Researcher: The target is a DUF1652 domain-containing protein from Pseudomonadaceae: MNPPSCHDVAELLHRSYPLFDFTCDRQEDGRYLISLQSRYTSTPRTNVIGIHGNELRTDRQVRDLGMELICGLM

The starting binder is an antibody Fv: VH: QVQLQESGPGLVEPSGTLSLTCAVSGGSMTRRYVWTWVRQTPGTGLEWIGEIYYGGDAYYNPSLKSRVTISVDKSKNQFSLKLSSVIAADTAAYYCARASRINMPYGYWGQGTLVTVSS VL: DIQMTQSPSSLSASVGDRVSITCRASQNIDNFLNWYQQKPGKAPKLLINAATRLQSGVPSRVSGSGSGTDFTLTISSLQSEDFATYYCQQVLGSLYTFGQGTKVEIK

This is the structural model for those sequences.
């Protein structure tokens, strides 16, 4: 099974939540780091680390994680 | 208020297995948190041992990976550490801790427990 | 692995002094840095998360600054309860490494 593409994850998150900028990076141990920042406020960048590829296999999983990150800002 | 408390034997024979449990009270284990073991000696300072996520995925310090297992028991609201084939250098204070996956603040720690590997 | 180097290893200071402790990462860790205070026989206490974010209950004389590779913890007017050992910790990599510690002692 191919690991999820960081590009595709970030693009889906940006498309789903256009008020935020997302980045996705794959760590050396295969875990993912996703960072986000609001486009229209001066809030600090928020990071979630320790994301496993199993959390990113479907569009719904990726969108659900994105909402969790956004809610964590609030 | 969330509280963490380590328990387990304070003395372990060389080549034996160090086994500790961290009991979590005042809050539930959820996917937002990471459950962590850290140890400390005067010679090595603070050393991250490993962590476990709500779903049961664990990640370990590469230097210990062949000897360490961390597990979670959601029904008991506990997580545990086993370190096999112990040597004198494993003598340390052992702490359990909780971090949020968001920016990884380790805001909650147990009080620590000293484990001595007898010679 | 990301190495964290603290300086100084120890310092002596008086109540009222301004003290600064630095931490350098071997590679860019953005703002993925925690600062802790530890007193003998106690667990570390989180002071600063995300390089600059002061934790609840931590006095305003404590502050964190920096990003990337160079970070500073500053105590603007040292108090008697601030004599302790301070650690930084990076939380970006796959192995969350601590600095070796800085002991702040009374002069």
């Amino acid at each position: 099974m191919n690991p999820p593409s960081c590009h595709d994850v970030a693009e889906l998150l940006h498309r789903s939540y256009p008020l935020f900028d997302f980045t996705c990076d794959r760590q050396e141990d295969g875990r993912y780091l996703i960072s986000l920042q609001s486009r229209y406020t001066s809030t600090p960048r928020t990071n979630v680390i320790g994301i496993h590829g199993n959390e990113l296999r479907t569009d719904r999983q990726v969108r659900d994680l994105g909402m969790e990150l956004i809610c964590g800002l609030m | 208020q969330v509280q963490l408390q380590e328990s387990g034997p304070g003395l372990v024979e060389p080549s034996g297995t160090l086994s500790l449990t961290c009991a979590v009270s005042g809050g539930s284990m959820t996917r937002r948190y990471v459950w962590t073991w850290v140890r400390q000696t005067p010679g090595t300072g603070l050393e991250w041992i490993g962590e476990i996520y709500y779903g049961g995925d664990a990640y370990y310090n590469p230097s210990l990976k062949s000897r360490v297992t961390i597990s979670v028991d959601k029904s008991k609201n506990q997580f545990s550490l086993k370190l096999s084939s112990v040597i004198a250098a494993d003598t340390a204070a052992y702490y359990c801790a909780r971090a949020s996956r968001i920016n990884m603040p380790y805001g909650y720690w147990g009080q620590g427990t000293l484990v001595t590997v007898s010679s | 692995d990301i190495q964290m180097t603290q300086s100084p290893s120890s310092l002596s200071a008086s109540v009222g002094d301004r003290v600064s402790i630095t931490c350098r990462a071997s590679q860019n860790i953005d703002n993925f840095l925690n600062w802790y205070q530890q007193k003998p026989g106690k667990a570390p206490k989180l002071l600063i998360n995300a390089a600059t974010r002061l934790q609840s209950g931590v006095p305003s004389r404590v502050s964190g600054s920096g990003s990337g590779t160079d970070f500073t913890l500053t105590i603007s007017s040292l108090q008697s309860e601030d004599f302790a050992t301070y650690y930084c910790q990076q939380v970006l990599g796959s192995l969350y490494t601590f600095g070796q510690g800085t002991k702040v002692e009374i002069k």

How does it sit on the target?

Modeller: The structures and every shift in binding come from prediction, not measurement. Numbering runs sequentially along each chain.

In CDR-H3, heavy-chain Arg101 forms a salt bridge with target Glu55, Ile102 rests on target Gly72, Asn103 pairs backbones with target Asn47, and Met104 covers target Ile49. Heavy-chain Arg31 bridges to the target's helical Glu55 and Glu68. The target has its own Arg31, on a strand, which meets heavy-chain Glu51, Tyr53 and Tyr59. The light-chain loops lie across the target's strands and adjoining loops. Each candidate is compared with the parent, the best design so far.

Researcher: Would you keep heavy-chain Asp57→Ser or drop it?

Modeller: Either way; predicted binding hardly shifts, so the parent stays. This CDR-H2 aspartate rests against target His52, which the shorter serine only grazes. Heavy-chain Arg101 gains contacts while light-chain Asn31 loses a hydrogen bond, so the changes may cancel.

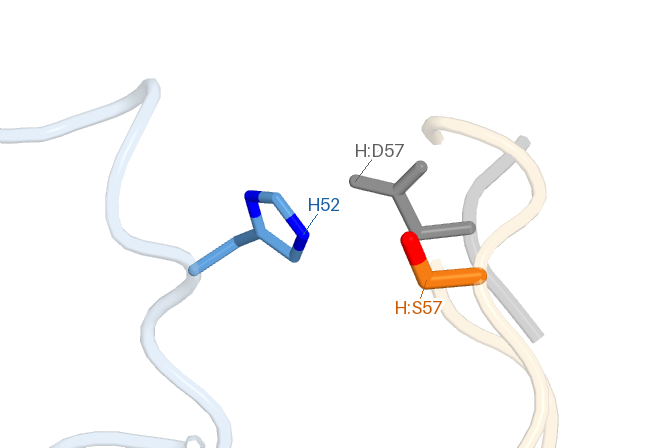
Heavy-chain Asp57→Ser beside target His52, with the old side chain gray, the new one orange and the target's residues blue. Each close-up shows one of several predicted models, with close polar atoms joined by dashes; the text follows the consensus of the predictions, so the two can differ.

Researcher: Does light-chain Phe32→Asn strengthen, weaken or preserve binding?

Modeller: Preserves it, by this estimate. The CDR-L1 ring covers target Leu33, Asn47 and Ile49, whereas asparagine keeps only Asn47. New contacts elsewhere, including heavy-chain Ile102 against target Leu69, may compensate. The parent is unchanged.

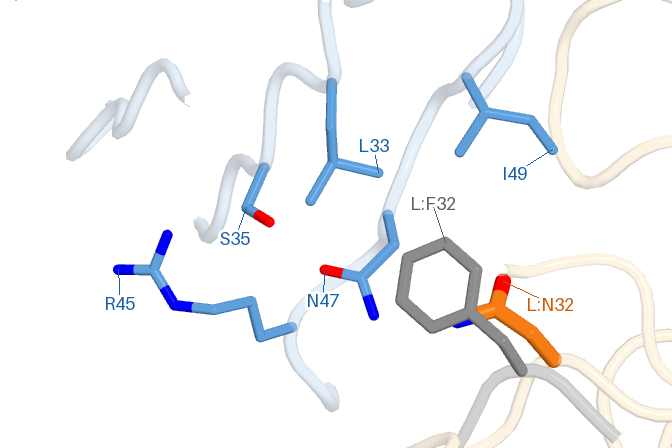
Light-chain Phe32→Asn with target Leu33, Asn47 and Ile49.

Researcher: Is my colleague right that heavy-chain Tyr59→Phe with light-chain Ser94→Asp and Tyr96→Glu binds more poorly than the parent?

Modeller: Yes, far more poorly in the prediction. In the parent, these residues touch target Arg31, Asp29 and Ile49, respectively. The candidate has no reliable modelled placement, so its contacts are unknown, and no single mutation can be blamed.

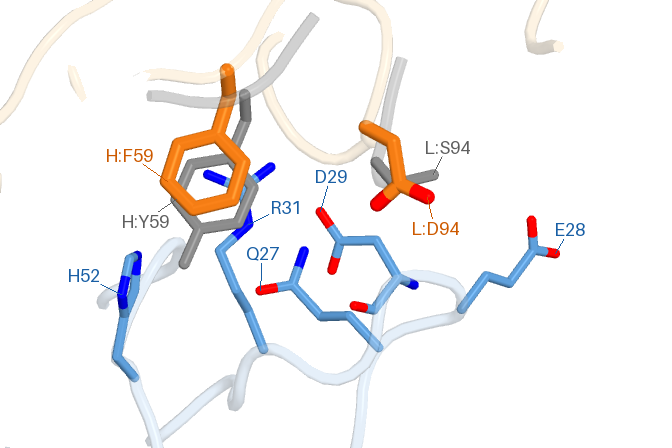
Light-chain Ser94→Asp and heavy-chain Tyr59→Phe with target Asp29, Arg31 and His52.

Researcher: Would heavy-chain Arg101→Lys be a step backward?

Modeller: Yes, predicted binding worsens greatly. Arginine pairs with target Glu55, and with lysine the binder's position becomes uncertain. Both are positive, so arginine's reach and its flat group of hydrogen-bond donors probably matter beyond charge.

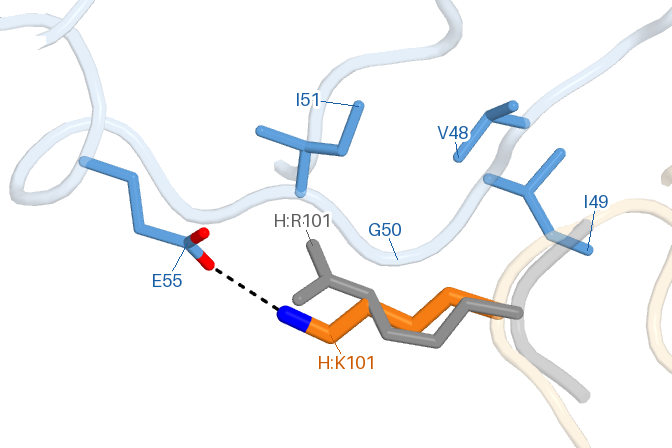
Heavy-chain Arg101→Lys with target Val48, Gly50 and Glu55.

Researcher: Would you keep or drop light-chain Phe32→Met?

Modeller: Keep it; predicted binding improves, making this the parent. Methionine retains only target Asn47 of the ring's three partners. However, heavy-chain Tyr53 gains target His52, heavy-chain Ile102 gains target Leu69, and light-chain Asp30 hydrogen-bonds to target Asn47. A flexible side chain may let the surrounding loops settle better.

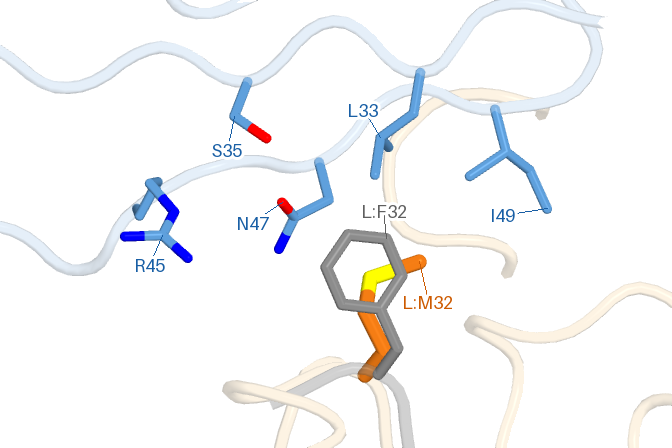
Light-chain Phe32→Met with target Leu33, Asn47 and Ile49.

Researcher: What is your best estimate of how light-chain Leu92→Asp affects binding?

Modeller: It weakens it, by this estimate. This CDR-L3 leucine brushes target Gln27 and Leu33; aspartate brushes only Gln27. The recently gained contacts of heavy-chain Tyr53 and light-chain Asp30 also disappear. A charge may be poorly tolerated near the target's nonpolar Leu33.

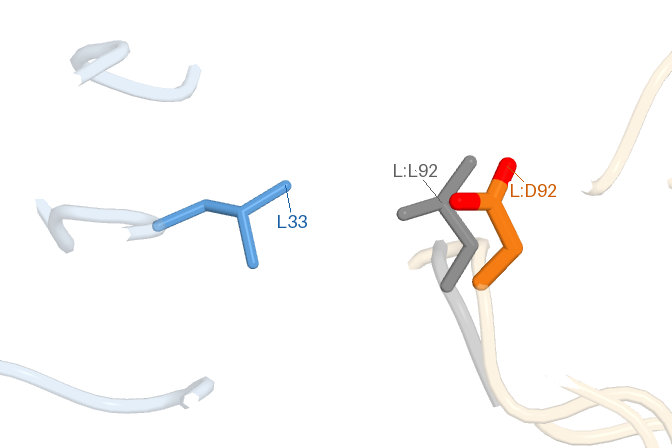
Light-chain Leu92→Asp beside target Leu33.

Researcher: Is it true, as my colleague thinks, that light-chain Arg53→Asn weakens binding?

Modeller: No, predicted binding is comparable, and the parent stays. Neither side chain at this CDR-L2 position makes lasting contact with the target, which probably explains why losing the charge matters little.

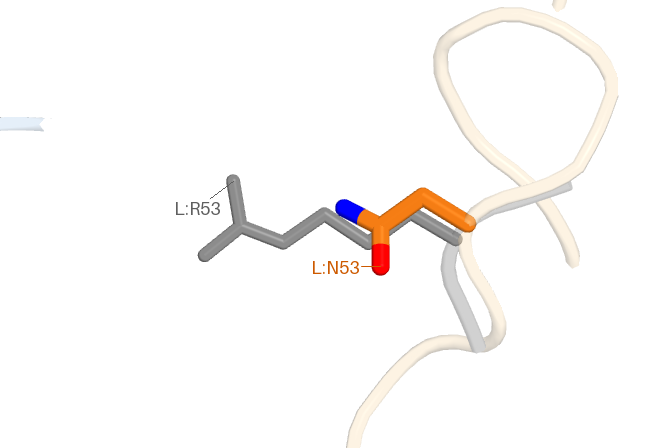
Light-chain Arg53→Asn, with no target residue close enough to draw.

Researcher: Would heavy-chain Tyr59→Trp set the binder back?

Modeller: Yes, modelled binding worsens. This CDR-H2 tyrosine lies against target Arg31 and hydrogen-bonds to target His52. Tryptophan touches both, plus target Asp29, but loses the hydrogen bond. Broader coverage apparently cannot replace that polar interaction.

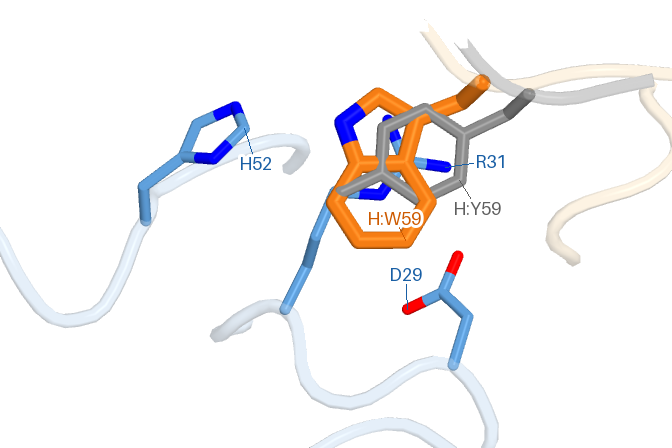
Heavy-chain Tyr59→Trp with target Asp29, Arg31 and His52.

Researcher: Is light-chain Asp30→Glu one to keep or drop?

Modeller: Drop it; predicted binding suffers. The CDR-L1 aspartate hydrogen-bonds to target Asn47, which glutamate scarcely touches. The charge is unchanged, so the extra methylene probably moves the carboxylate out of position.

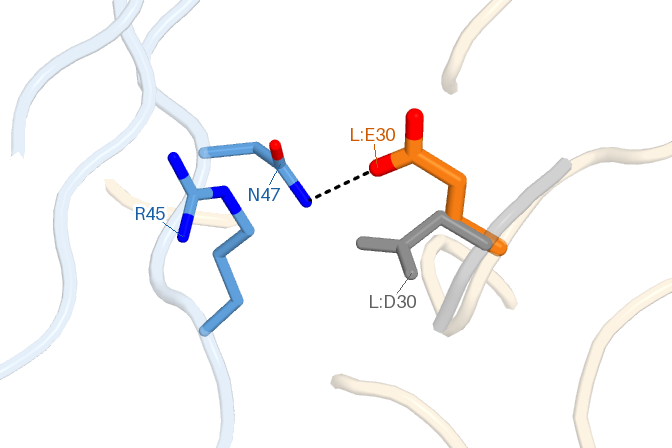
Light-chain Asp30→Glu with target Arg45 and Asn47.

Researcher: Would you expect light-chain Tyr96→Arg to strengthen, weaken or preserve binding?

Modeller: It strengthens it greatly, by this estimate, and becomes the parent. The CDR-L3 tyrosine rests on target Ile49, while arginine sits near target Arg31, where like charges would ordinarily repel. That contact does not explain the gain. Changes nearby may contribute: heavy-chain Tyr53 now lies against target Arg31, light-chain Leu92 meets target Leu33, and light-chain Ser94 hydrogen-bonds to target Asp29.

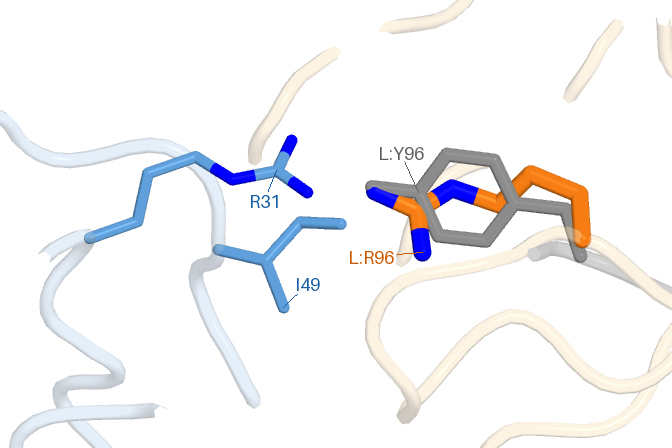
Light-chain Tyr96→Arg with target Arg31 and Ile49.

Researcher: Does light-chain Leu95→Ser bind more poorly, as my colleague thinks?

Modeller: No, computed binding is comparable, so leucine stays. Although its CDR-L3 neighbours are at the interface, neither leucine nor serine consistently touches the target.

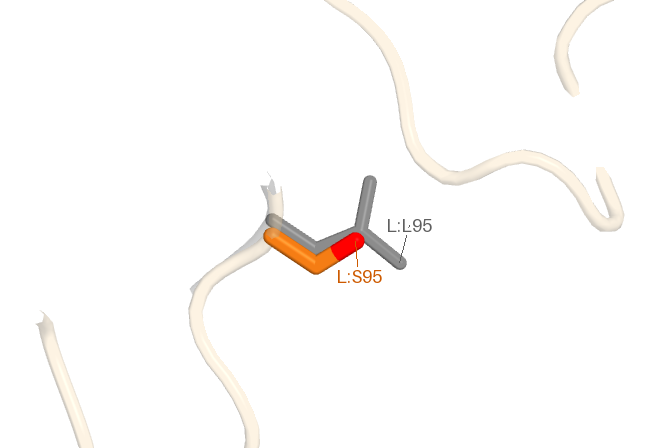
Light-chain Leu95→Ser, with no target residue near enough to show.

Researcher: Would heavy-chain Ile102→Leu be a step backward?

Modeller: Yes, predicted binding worsens. Isoleucine fits against the target's strand at Val48 and its helix at Leu69 and Gly72. Leucine trades target Leu69 for Thr46, and heavy-chain Tyr53 loses its packing against target Arg31. Since these side chains are isomers, shape seems to decide the fit.

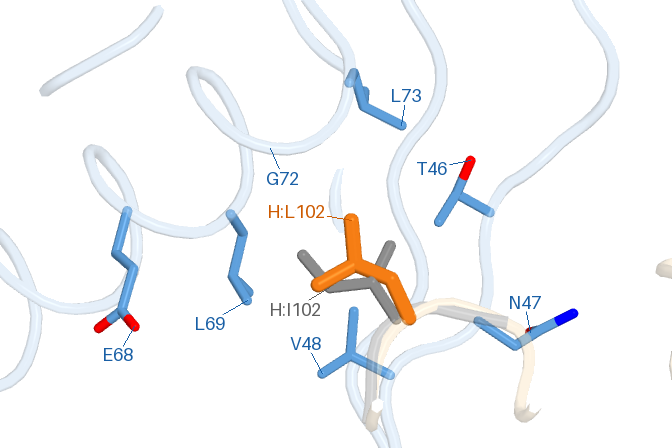
Heavy-chain Ile102→Leu with target Thr46, Val48, Leu69 and Gly72.

Researcher: Would you keep light-chain Ser94→Trp or drop it?

Modeller: Drop it; modelled binding suffers. Serine hydrogen-bonds to target Asp29 and, through its backbone, to target Arg31. Tryptophan merely leans on Asp29. Packing against target Leu33 and Gly72 is lost too, suggesting that the bulky ring disturbs the wider fit.

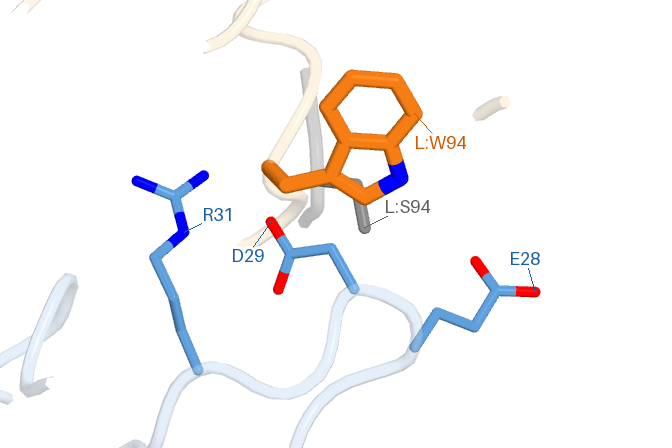
Light-chain Ser94→Trp with target Glu28, Asp29 and Arg31.

Researcher: Does light-chain Met32→Ile strengthen, weaken or preserve binding?

Modeller: Weakens it greatly, by this estimate. Both residues touch target Asn47, but across the interface heavy-chain Arg31 loses its salt bridges to target Glu55 and Glu68. Unlike methionine, phenylalanine or asparagine, isoleucine branches next to the backbone, which might shift how the whole binder sits.

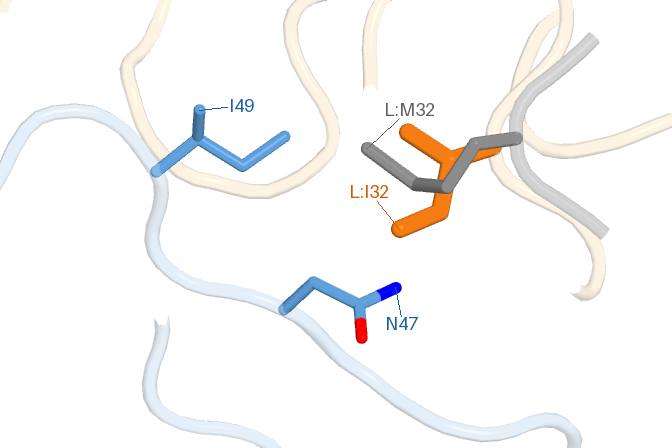
Light-chain Met32→Ile with target Asn47 and Ile49.

Researcher: My colleague expects poorer binding from heavy-chain Asp57→Asn and Ser100→Asn with light-chain Arg53→Asn. Do you agree?

Modeller: No, it is predicted to bind more strongly, and all three mutations enter the parent. Heavy-chain Asn57 still rests on target His52, without aspartate's hydrogen bond. The other two positions make no persistent target contact before or after. Heavy-chain Arg101 gains packing against target Val48, while light-chain Ser94 loses its bond to target Asp29. These contacts offer no clear explanation, and the credit belongs to the combination.

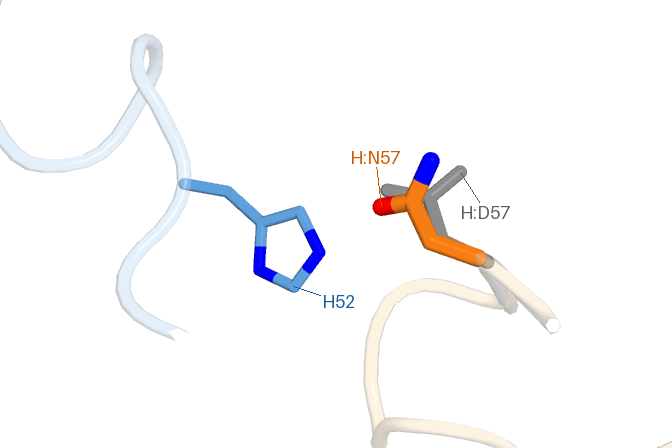
Heavy-chain Asp57→Asn beside target His52.

Researcher: Would heavy-chain Tyr53→Ala be a setback?

Modeller: Yes, computed binding worsens. This CDR-H2 tyrosine hydrogen-bonds to target Arg31 and lies across target Arg31, Gly50 and His52. Alanine holds none of these, and heavy-chain Tyr59 also loses target His52. Contacts gained elsewhere apparently cannot make up for the ring.

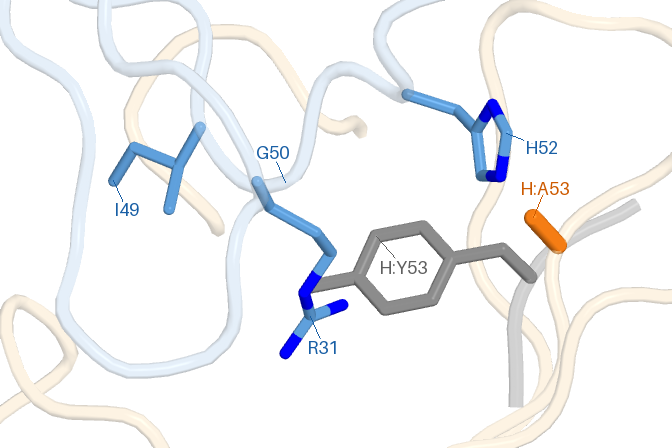
Heavy-chain Tyr53→Ala with target Arg31, Gly50 and His52.

Researcher: Would you keep or drop heavy-chain Tyr53→Glu with light-chain Gly93→Phe and Ser94→Asp?

Modeller: Drop it; predicted binding suffers. Glutamate hydrogen-bonds to target His52 but gives up target Arg31 and Gly50. Phenylalanine loses glycine's faint contact with target Gln27. Aspartate loses serine's backbone bond to target Arg31 and puts a negative charge near target Asp29. Any of these could contribute.

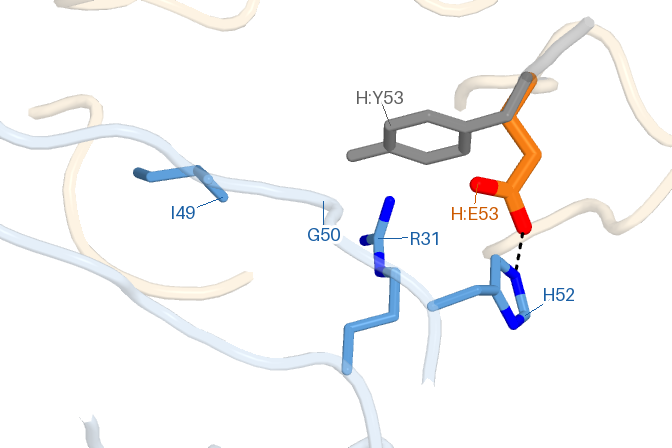
Heavy-chain Tyr53→Glu with target Arg31, Gly50 and His52.

Researcher: What is your estimate for heavy-chain Tyr59→Lys: stronger, weaker or unchanged binding?

Modeller: Weaker, by this estimate. Tyrosine covers target Asp29, Arg31 and His52 and hydrogen-bonds to the histidine. Lysine replaces all that with a salt bridge to Asp29, while heavy-chain Glu51 loses its bridge to target Arg31. As with tryptophan, the missing bond to target His52 may matter.

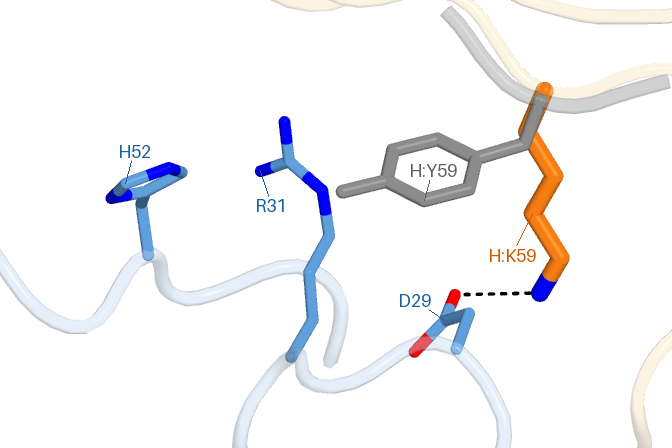
Heavy-chain Tyr59→Lys with target Asp29, Arg31 and His52.

Researcher: Which design comes out best overall?

Modeller: The one carrying heavy-chain Asp57→Asn and Ser100→Asn with light-chain Phe32→Met, Arg53→Asn and Tyr96→Arg. It is predicted to bind far better than the start, with a confidently modelled interface.

Its sequence is: VH: QVQLQESGPGLVEPSGTLSLTCAVSGGSMTRRYVWTWVRQTPGTGLEWIGEIYYGGNAYYNPSLKSRVTISVDKSKNQFSLKLSSVIAADTAAYYCARANRINMPYGYWGQGTLVTVSS VL: DIQMTQSPSSLSASVGDRVSITCRASQNIDNMLNWYQQKPGKAPKLLINAATNLQSGVPSRVSGSGSGTDFTLTISSLQSEDFATYYCQQVLGSLRTFGQGTKVEIK

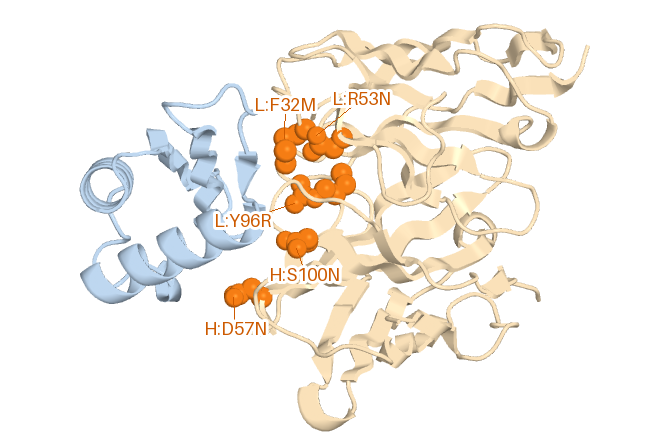
The whole final complex, with the target pale blue, the binder pale orange and side chains that differ from the start as orange spheres.

Researcher: What does this target want from a binder?

Modeller: On the heavy chain, the predictions favor Arg31 and Arg101 facing the target's helical glutamates, Ile102 fitted against target Val48, Leu69 and Gly72, and Asn103 pairing backbones with target Asn47. Around target Arg31 and His52, they favor heavy-chain Tyr53 and Tyr59, which combine packing with hydrogen bonds, alongside the salt bridge from heavy-chain Glu51.

On the light chain, they favor a short acid at position 30 and flexible methionine at 32 beside target Asn47, nonpolar leucine at 92, small serine at 94, and arginine at 96 despite the nearby positive charge. The three new asparagines across both chains are supported only as a set.

The predictions disfavor an acid at light-chain 92, bulk at light-chain 94, isoleucine at light-chain 32, and the tested replacements of heavy-chain Tyr53 and Tyr59. Even lysine at heavy-chain 101, leucine at heavy-chain 102 and glutamate at light-chain 30 cost predicted binding, so this surface appears to need the right length and shape as well as the right chemistry.